Side-chain replacements in a minibinder against a Bacillaceae DUF4158 domain-containing protein

Target, the DUF4158 protein or one domain of it: MPDELKLIQTKRGDTKLGFAVLFKFFQCEARFPYHKNEIPKSLIHYLAKQLFGNSDVFEQYNWTGRTISYHRTEIRNYFGFREVVNKL

Starting binder, 81 residues: EENEIINPNRHSRWVPVTVNGREYQYKVAPEKDGELQLAIKDAKTGNFVRLKTDVSELLRRVAKHEVTARELREVVIRELQ

Modelled complex:
Amino acid sequence: MPDELKLIQTKRGDTKLGFAVLFKFFQCEARFPYHKNEIPKSLIHYLAKQLFGNSDVFEQYNWTGRTISYHRTEIRNYFGFREVVNKL
Amino acid sequence: EENEIINPNRHSRWVPVTVNGREYQYKVAPEKDGELQLAIKDAKTGNFVRLKTDVSELLRRVAKHEVTARELREVVIRELQ
């Protein structure tokens, strides 16, 4: 629990909530969401409150960029999941 | 039931198991692009259990609908012992 909070707190302002949402979703489901709309709004609101922020900041998180890709990798590594390589 | 073939698209619920008096939950979870992972959690703490063995061949067989619920449970039990 303290290590989880430390990792989330290393993220910069407008990405912190998005990272926390991905982190908690993965913790619950053992996968990342396939679509932004799959994420319960109650989870977003709860985490925004815990981070002393506004849940509207979540809409600023880029779901198609390098940042989310790095965040997914960090979360997998944190929980000890190995990256699966798809070979053609 | 236990002879049922695991289909990750239909078997997305956490399955309980008790090993050496400790409660766990497991499932095969599909990730992006259809890749599968075996996830095991301590039921009380919610912490994931790191796998000790390589499960790639098992997961390939799950993807081909070749693995029963019994076989998956047996693999999980061995991993937790």
């Amino acid at each position: 629990m303290p290590d989880e909070l430390k990792l989330i707190q290393t993220k910069r302002g407008d990405t912190k909530l998005g990272f926390a949402v991905l982190f908690k979703f993965f913790q619950c489901e053992a996968r990342f969401p396939y679509h932004k709309n799959e994420i319960p709004k109650s989870l977003i609101h709860y985490l925004a409150k815990q981070l002393f922020g506004n849940s509207d900041v979540f809409e600023q998180y880029n779901w198609t960029g390098r940042t989310i890709s790095y965040h997914r990798t960090e979360i997998r590594n944190y929980f000890g999941f190995r990256e699966v390589v798809n070979k053609l | 039931e236990e002879n049922e073939i695991i289909n990750p698209n239909r078997h997305s619920r956490w399955v309980p198991v008790t090993v050496n008096g400790r409660e766990y939950q497991y499932k095969v979870a599909p990730e992006k692009d259809g890749e599968l992972q075996l996830a095991i959690k301590d039921a009380k703490t919610g912490n994931f259990v790191r796998l000790k063995t390589d499960v790639s061949e098992l997961l390939r067989r799950v993807a081909k609908h070749e693995v029963t619920a019994r076989e998956l449970r047996e693999v999980v039990i061995r991993e937790l012992q």

The site comprised helical target residues F26 to E29, R76, Y78 and F79, together with adjoining loops. At the start, binder F48 lay against target F26, Q27, A30, F79 and F81, and binder W14 and A29 also covered target A30. Binder K27 and E31 formed salt bridges with target E29 and R76, respectively. All structures and binding effects were computed rather than measured, with a model scoring each interface.

Round 1 combined R13S, E35S, Q37R and V55P, and was superior by the score. Binder R37 kept the glutamine's contact with target F81, reached F26 and hydrogen-bonded to the A30 backbone, despite lying near positive R76. Its long side chain may have suited this aromatic surface, although no replacement was tested alone. Binder position 35 gave up target V84, and binder E31 traded its salt bridge for packing against target R31. This became the working design.

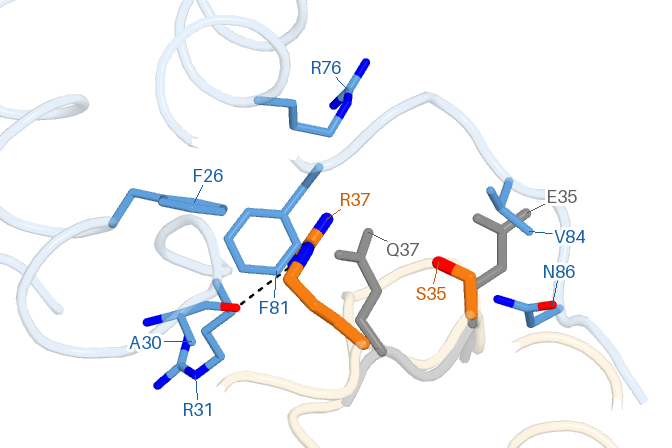
Q37R and E35S, with old side chains gray, new ones orange and target residues blue, including F26, A30, R76, F81 and V84. Dashes in these pictures mark polar contacts in a single prediction; a bond that most other predictions lack is treated as absent in the text.

In round 2, H65K was expected to hurt greatly, and the binder could not be placed reliably. This binder loop position had made no lasting target contact, so the contacts offered no explanation.

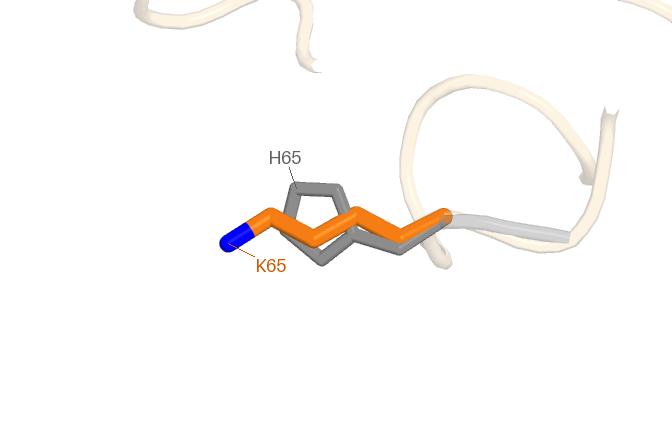
H65K overlaid on the earlier pose, with no target residue close enough to draw.

Round 3 introduced P30V, which was far superior by the score and was carried forward. The valine, in the binder's second strand, retained a backbone hydrogen bond to target Y34 and added packing against L88. Binder G34 and L36 gained backbone bonds to target L88 and N86, respectively. Proline restricts the backbone and lacks an amide hydrogen, so its removal may have allowed a better strand geometry.

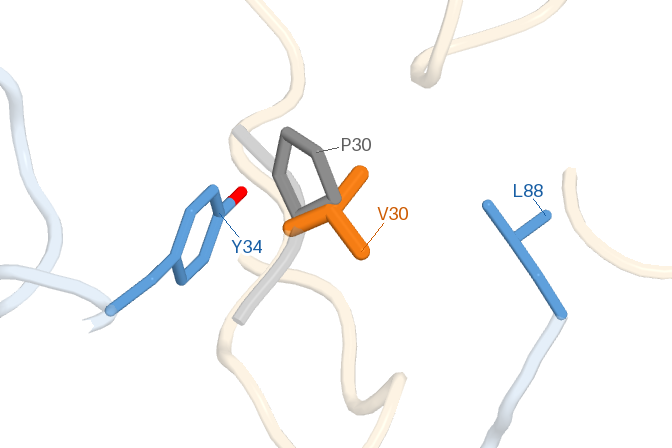
P30V beside target Y34 and L88.

Round 4 repeated H65K on the new working design and left the score about level. Neither side chain engaged the target, and binder R50 lost its hydrogen bond to the target Y78 backbone. The earlier penalty apparently depended on the surrounding sequence. The replacement was not kept.

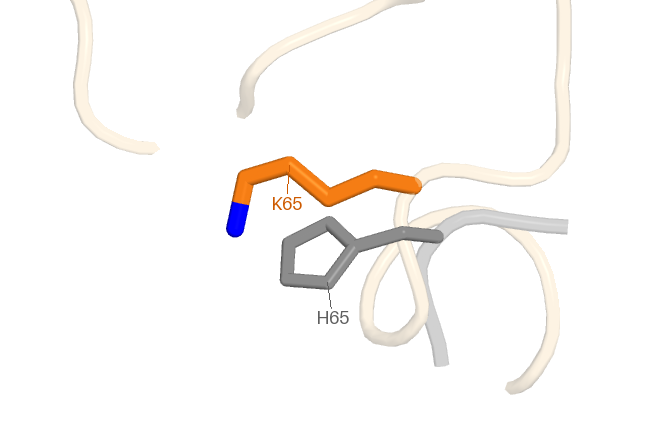
H65K, with no target residue within drawing range.

P8V, A29H, R50Y and R60N together made round 5 far inferior by the score, with no dependable pose. The original residues had contacted target L88, A30, Y78 and N86, respectively. Histidine may have been too bulky where alanine met target A30, but its effect was not isolated.

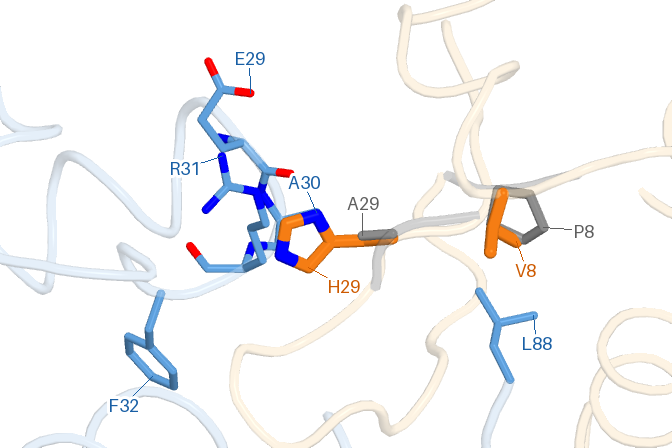
A29H and P8V overlaid on the earlier pose, near target E29 to F32 and L88.

H11S, in round 6, was expected neither to help nor to hurt. The loop serine gained a hydrogen bond to target Y34, while the backbone bonds to target N86 and L88 disappeared, as did binder V30's packing against L88. The working design kept H11.

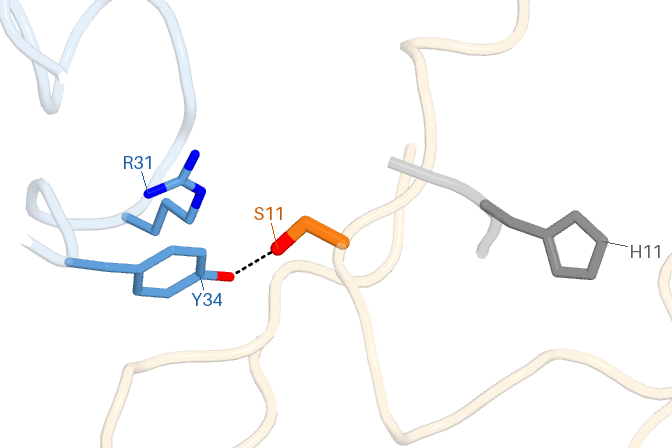
H11S near target R31 and Y34, with the old binder overlaid on the new pose.

Round 7 tested P8I, W14H, G34I and R50N, a set expected to hurt substantially. No reliable complex emerged. All four original residues had touched the target, with binder W14 covering target E29 and A30 and bonding to the C28 backbone. A smaller ring there, or a branched residue in place of flexible binder G34, could have contributed.

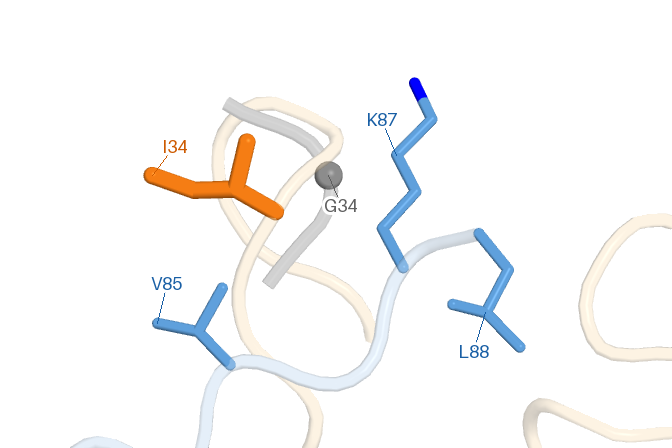
G34I beside target V85, K87 and L88.

In round 8, the combination of A29P, L38I and K41G was markedly inferior by the score. Binder P29 still met target A30, and binder I38, like the leucine, only grazed target F81. Glycine, however, removed the lysine's hydrogen bonds to the target Q27 and C28 backbone. That loss, or proline within a strand, was a plausible cause.

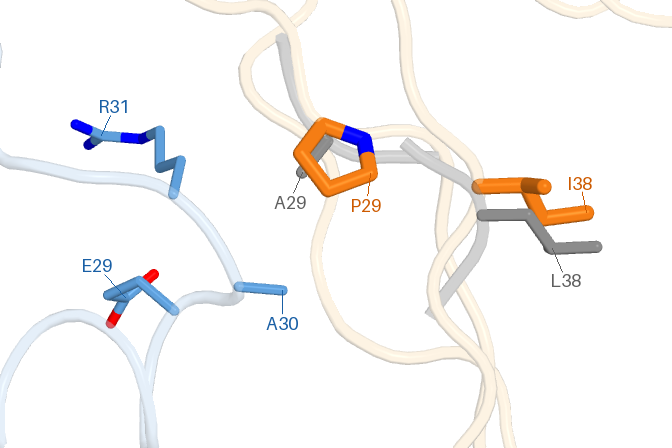
A29P and L38I with target E29, A30 and R31.

Round 9 brought K32H, L36F and A39G, which were expected to hurt considerably. Binder K32 had packed against target Y34 and bonded to its backbone, whereas histidine lay against target R72. Binder F36 lost the leucine's contacts with target N86 and L88 and merely brushed V84, suggesting that the larger ring fitted poorly, though no replacement was isolated.

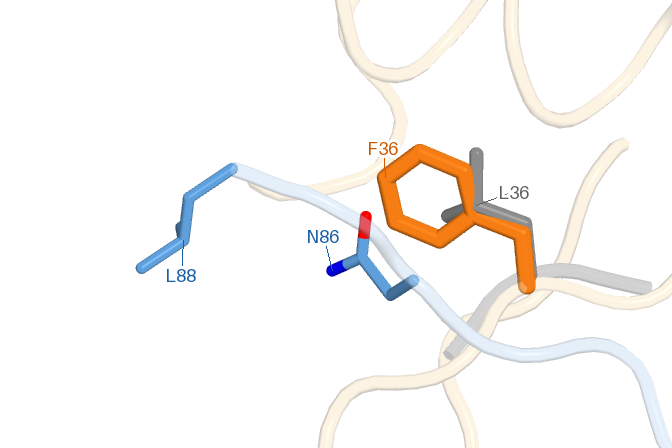
L36F near target N86 and L88.

The single replacement Q25L in round 10 was far inferior by the score. Neither residue at this second-strand position contacted the target steadily, yet binder K41 lost its bonds to target Q27 and C28, and binder W14 no longer packed against target E29. The glutamine may therefore have supported the interface indirectly.

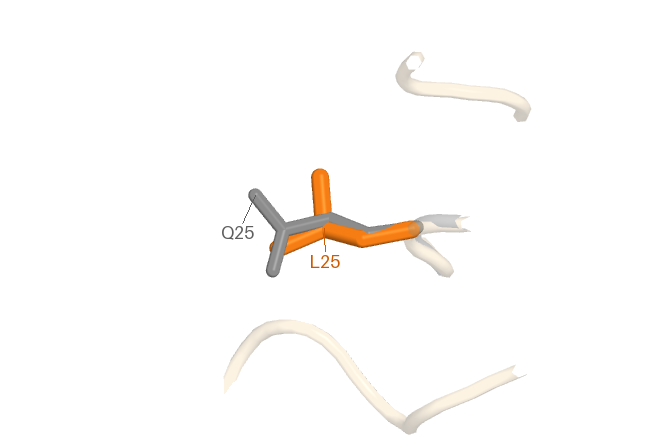
Q25L with the old binder overlaid on the new pose and no target residue near enough to show.

Round 11 joined E31V, A39S and L59M and was expected to hurt severely, leaving the pose uncertain. Binder A39 and L59 had made only glancing contacts, but binder E31 had rested against target R31 and bonded to the F32 backbone. Valine may have been a poor substitute for an acidic side chain beside that arginine.

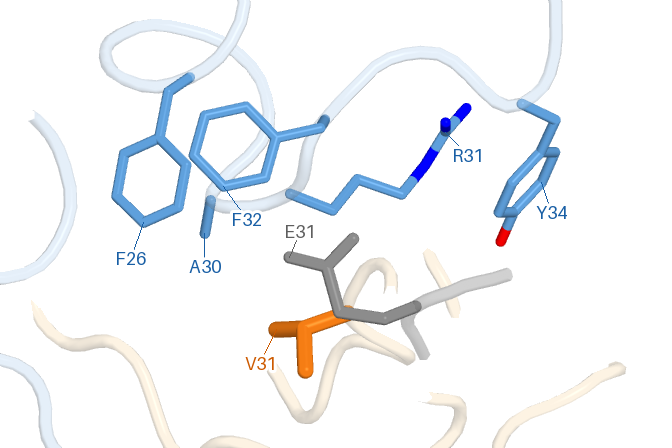
E31V overlaid on the earlier pose, with target F26, A30, R31, F32 and Y34.

With K27R, E31R and R50D, round 12 was much inferior by the score and gave no trustworthy placement. Binder K27 had paired with target E29, binder E31 had met target R31, and binder R50 had bonded to the target Y78 backbone. The two charge reversals were likely contributors, particularly an added arginine near target R31 and R76.

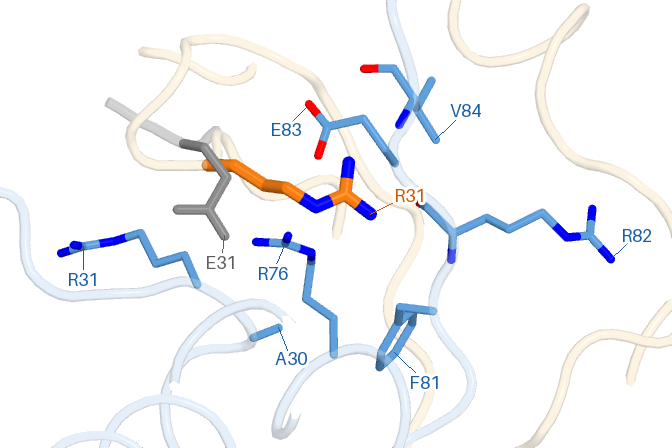
E31R overlaid on the earlier pose, among target residues including R31, R76 and F81.

Round 13 applied W14Y, A29W and R60Q, together expected to hurt greatly. The binder's position could not be established. Binder W14 and A29 had shared target A30, and binder R60 had touched target N86. As in round 5, crowding at position 29 was possible, although both rounds also replaced R60.

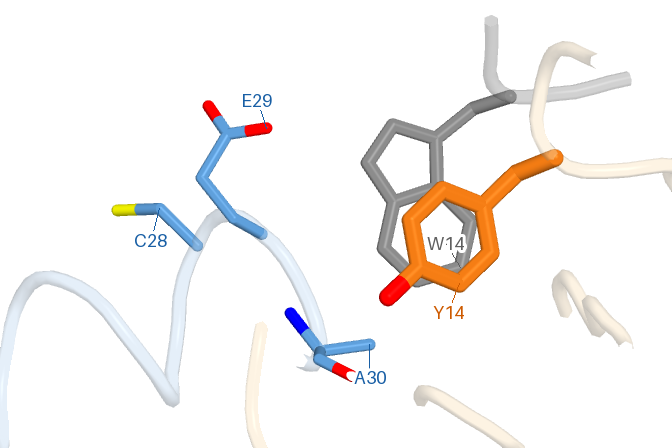
W14Y beside target C28, E29 and A30.

In round 14, V30K was comparable by the score and was not adopted. Lysine preserved the backbone bond to target Y34 but not the packing against L88, and the backbone bonds to target N86 and L88 were lost. The gain in round 3 thus probably owed more to removing proline than to those added contacts.

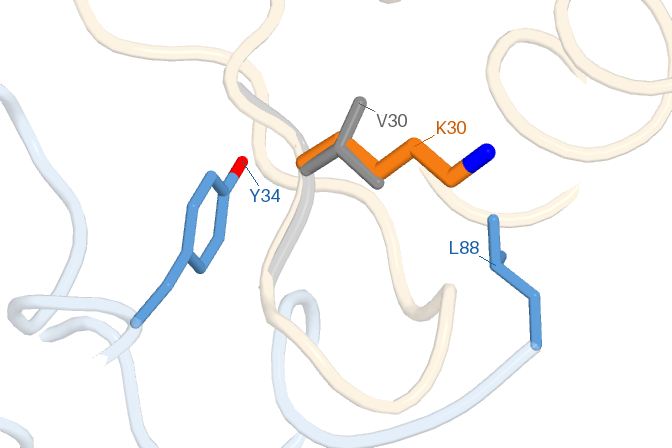
V30K with target Y34 and L88.

P8V alone, in round 15, was expected to make little difference. The loop proline's contact with target L88 vanished, along with the backbone bonds to N86 and L88, again suggesting that these were dispensable. P8V by itself was unlikely to explain round 5. The working design retained proline.

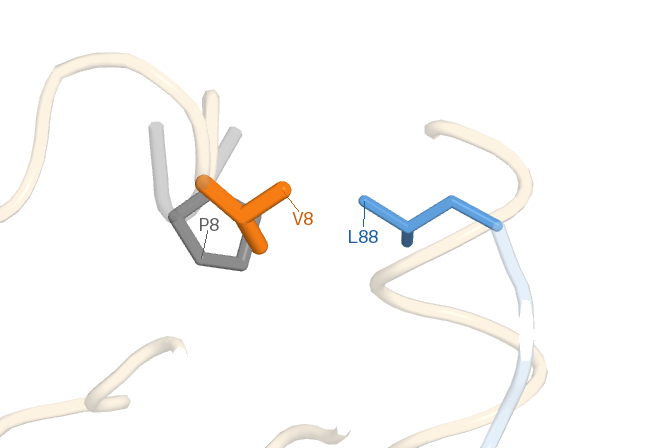
P8V beside target L88.

Round 16 combined N9T, T53G and H65K, was superior by the score, and became the working design. None of the new residues made more than a faint target contact. Instead, binder R10 gained a backbone hydrogen bond to target R31 and packing against Y34, and binder E31 gained a backbone bond to target Y34. Binder R60 loosened from target N86. N9T may have repositioned its neighbor R10, but the three effects were not separated.

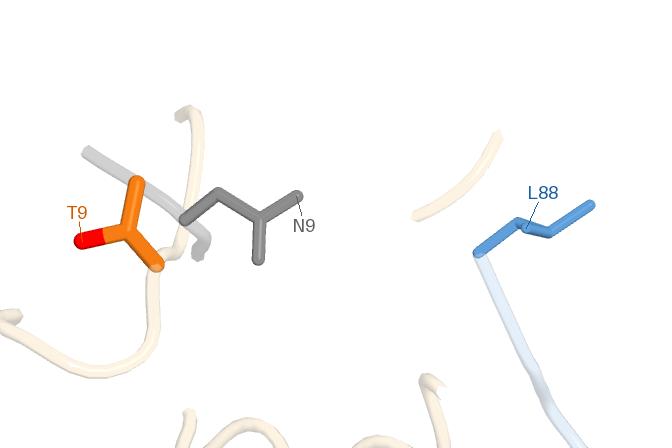
N9T near target L88.

Round 17 introduced E31R, K41H and F48M, which together were expected to hurt greatly and yielded no reliable pose. Binder F48 had covered the target patch around F26, F79 and F81, and binder K41 had bonded to the target Q27 and C28 backbone. Methionine lacks the aromatic ring and histidine lacks lysine's reach, while E31R, as in round 12, may have placed a positive charge beside target R31. Any of the three could have been responsible.

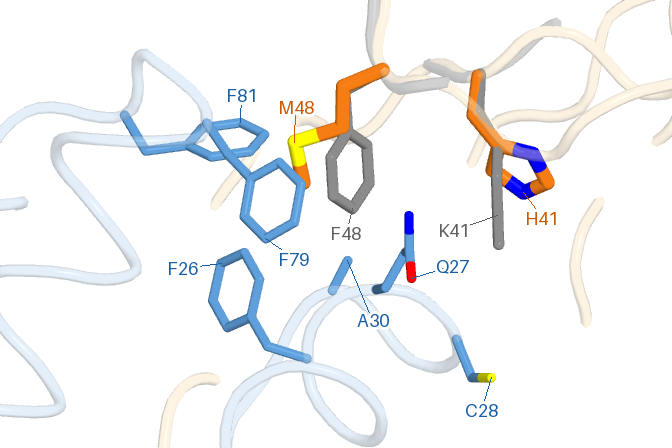
F48M and K41H overlaid on the earlier pose, with target F26, Q27, C28, A30, F79 and F81.

In round 18, R60S left the score essentially unchanged and was not retained. Both side chains at this helical position only skimmed target N86, so the arginine appeared to contribute little.

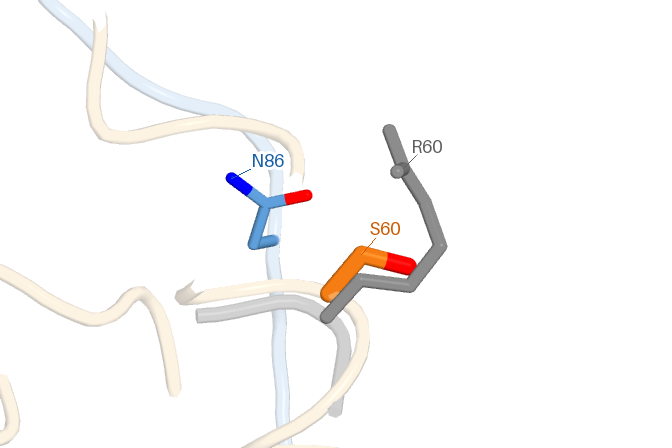
R60S beside target N86.

The best design overall came from round 16 and was far superior to the starting binder by the score, with a confidently predicted interface. It carried N9T, R13S, P30V, E35S, Q37R, T53G, V55P and H65K.

Final binder: EENEIINPTRHSSWVPVTVNGREYQYKVAVEKDGSLRLAIKDAKTGNFVRLKGDPSELLRRVAKKEVTARELREVVIRELQ

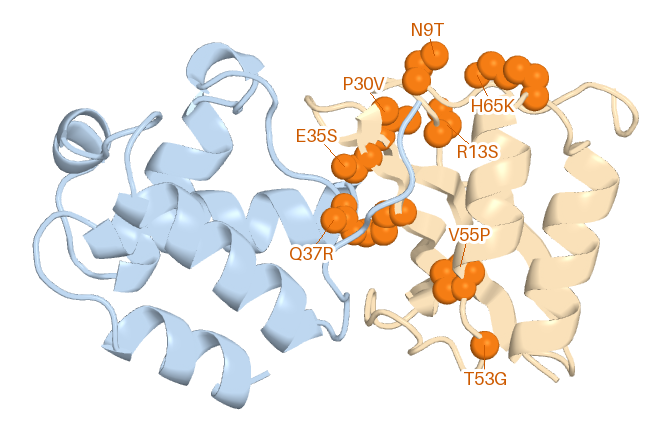
The whole final complex, with the target pale blue, the binder pale orange and the side chains that differ from the start as orange spheres.

The predictions favored a binder that covered target A30 and the nearby phenylalanines, using aromatic residues at binder positions 14 and 48, a small alanine at 29 and a long arginine at 37. Around this core, the favored designs had lysine at 27 opposite target E29, glutamate at 31 beside target R31, and lysines at 32 and 41 reaching the target backbone. These preferences were inferred from contacts and combined replacements. Single replacements gave firmer evidence for avoiding proline at binder position 30, where valine and lysine scored alike, and for keeping glutamine rather than leucine at 25. Bulky residues or proline at 29, arginine or valine at 31, and shorter side chains at 41 appeared only in designs that were far inferior by the score, whereas the backbone bonds to target N86 and L88 could be lost at little predicted cost.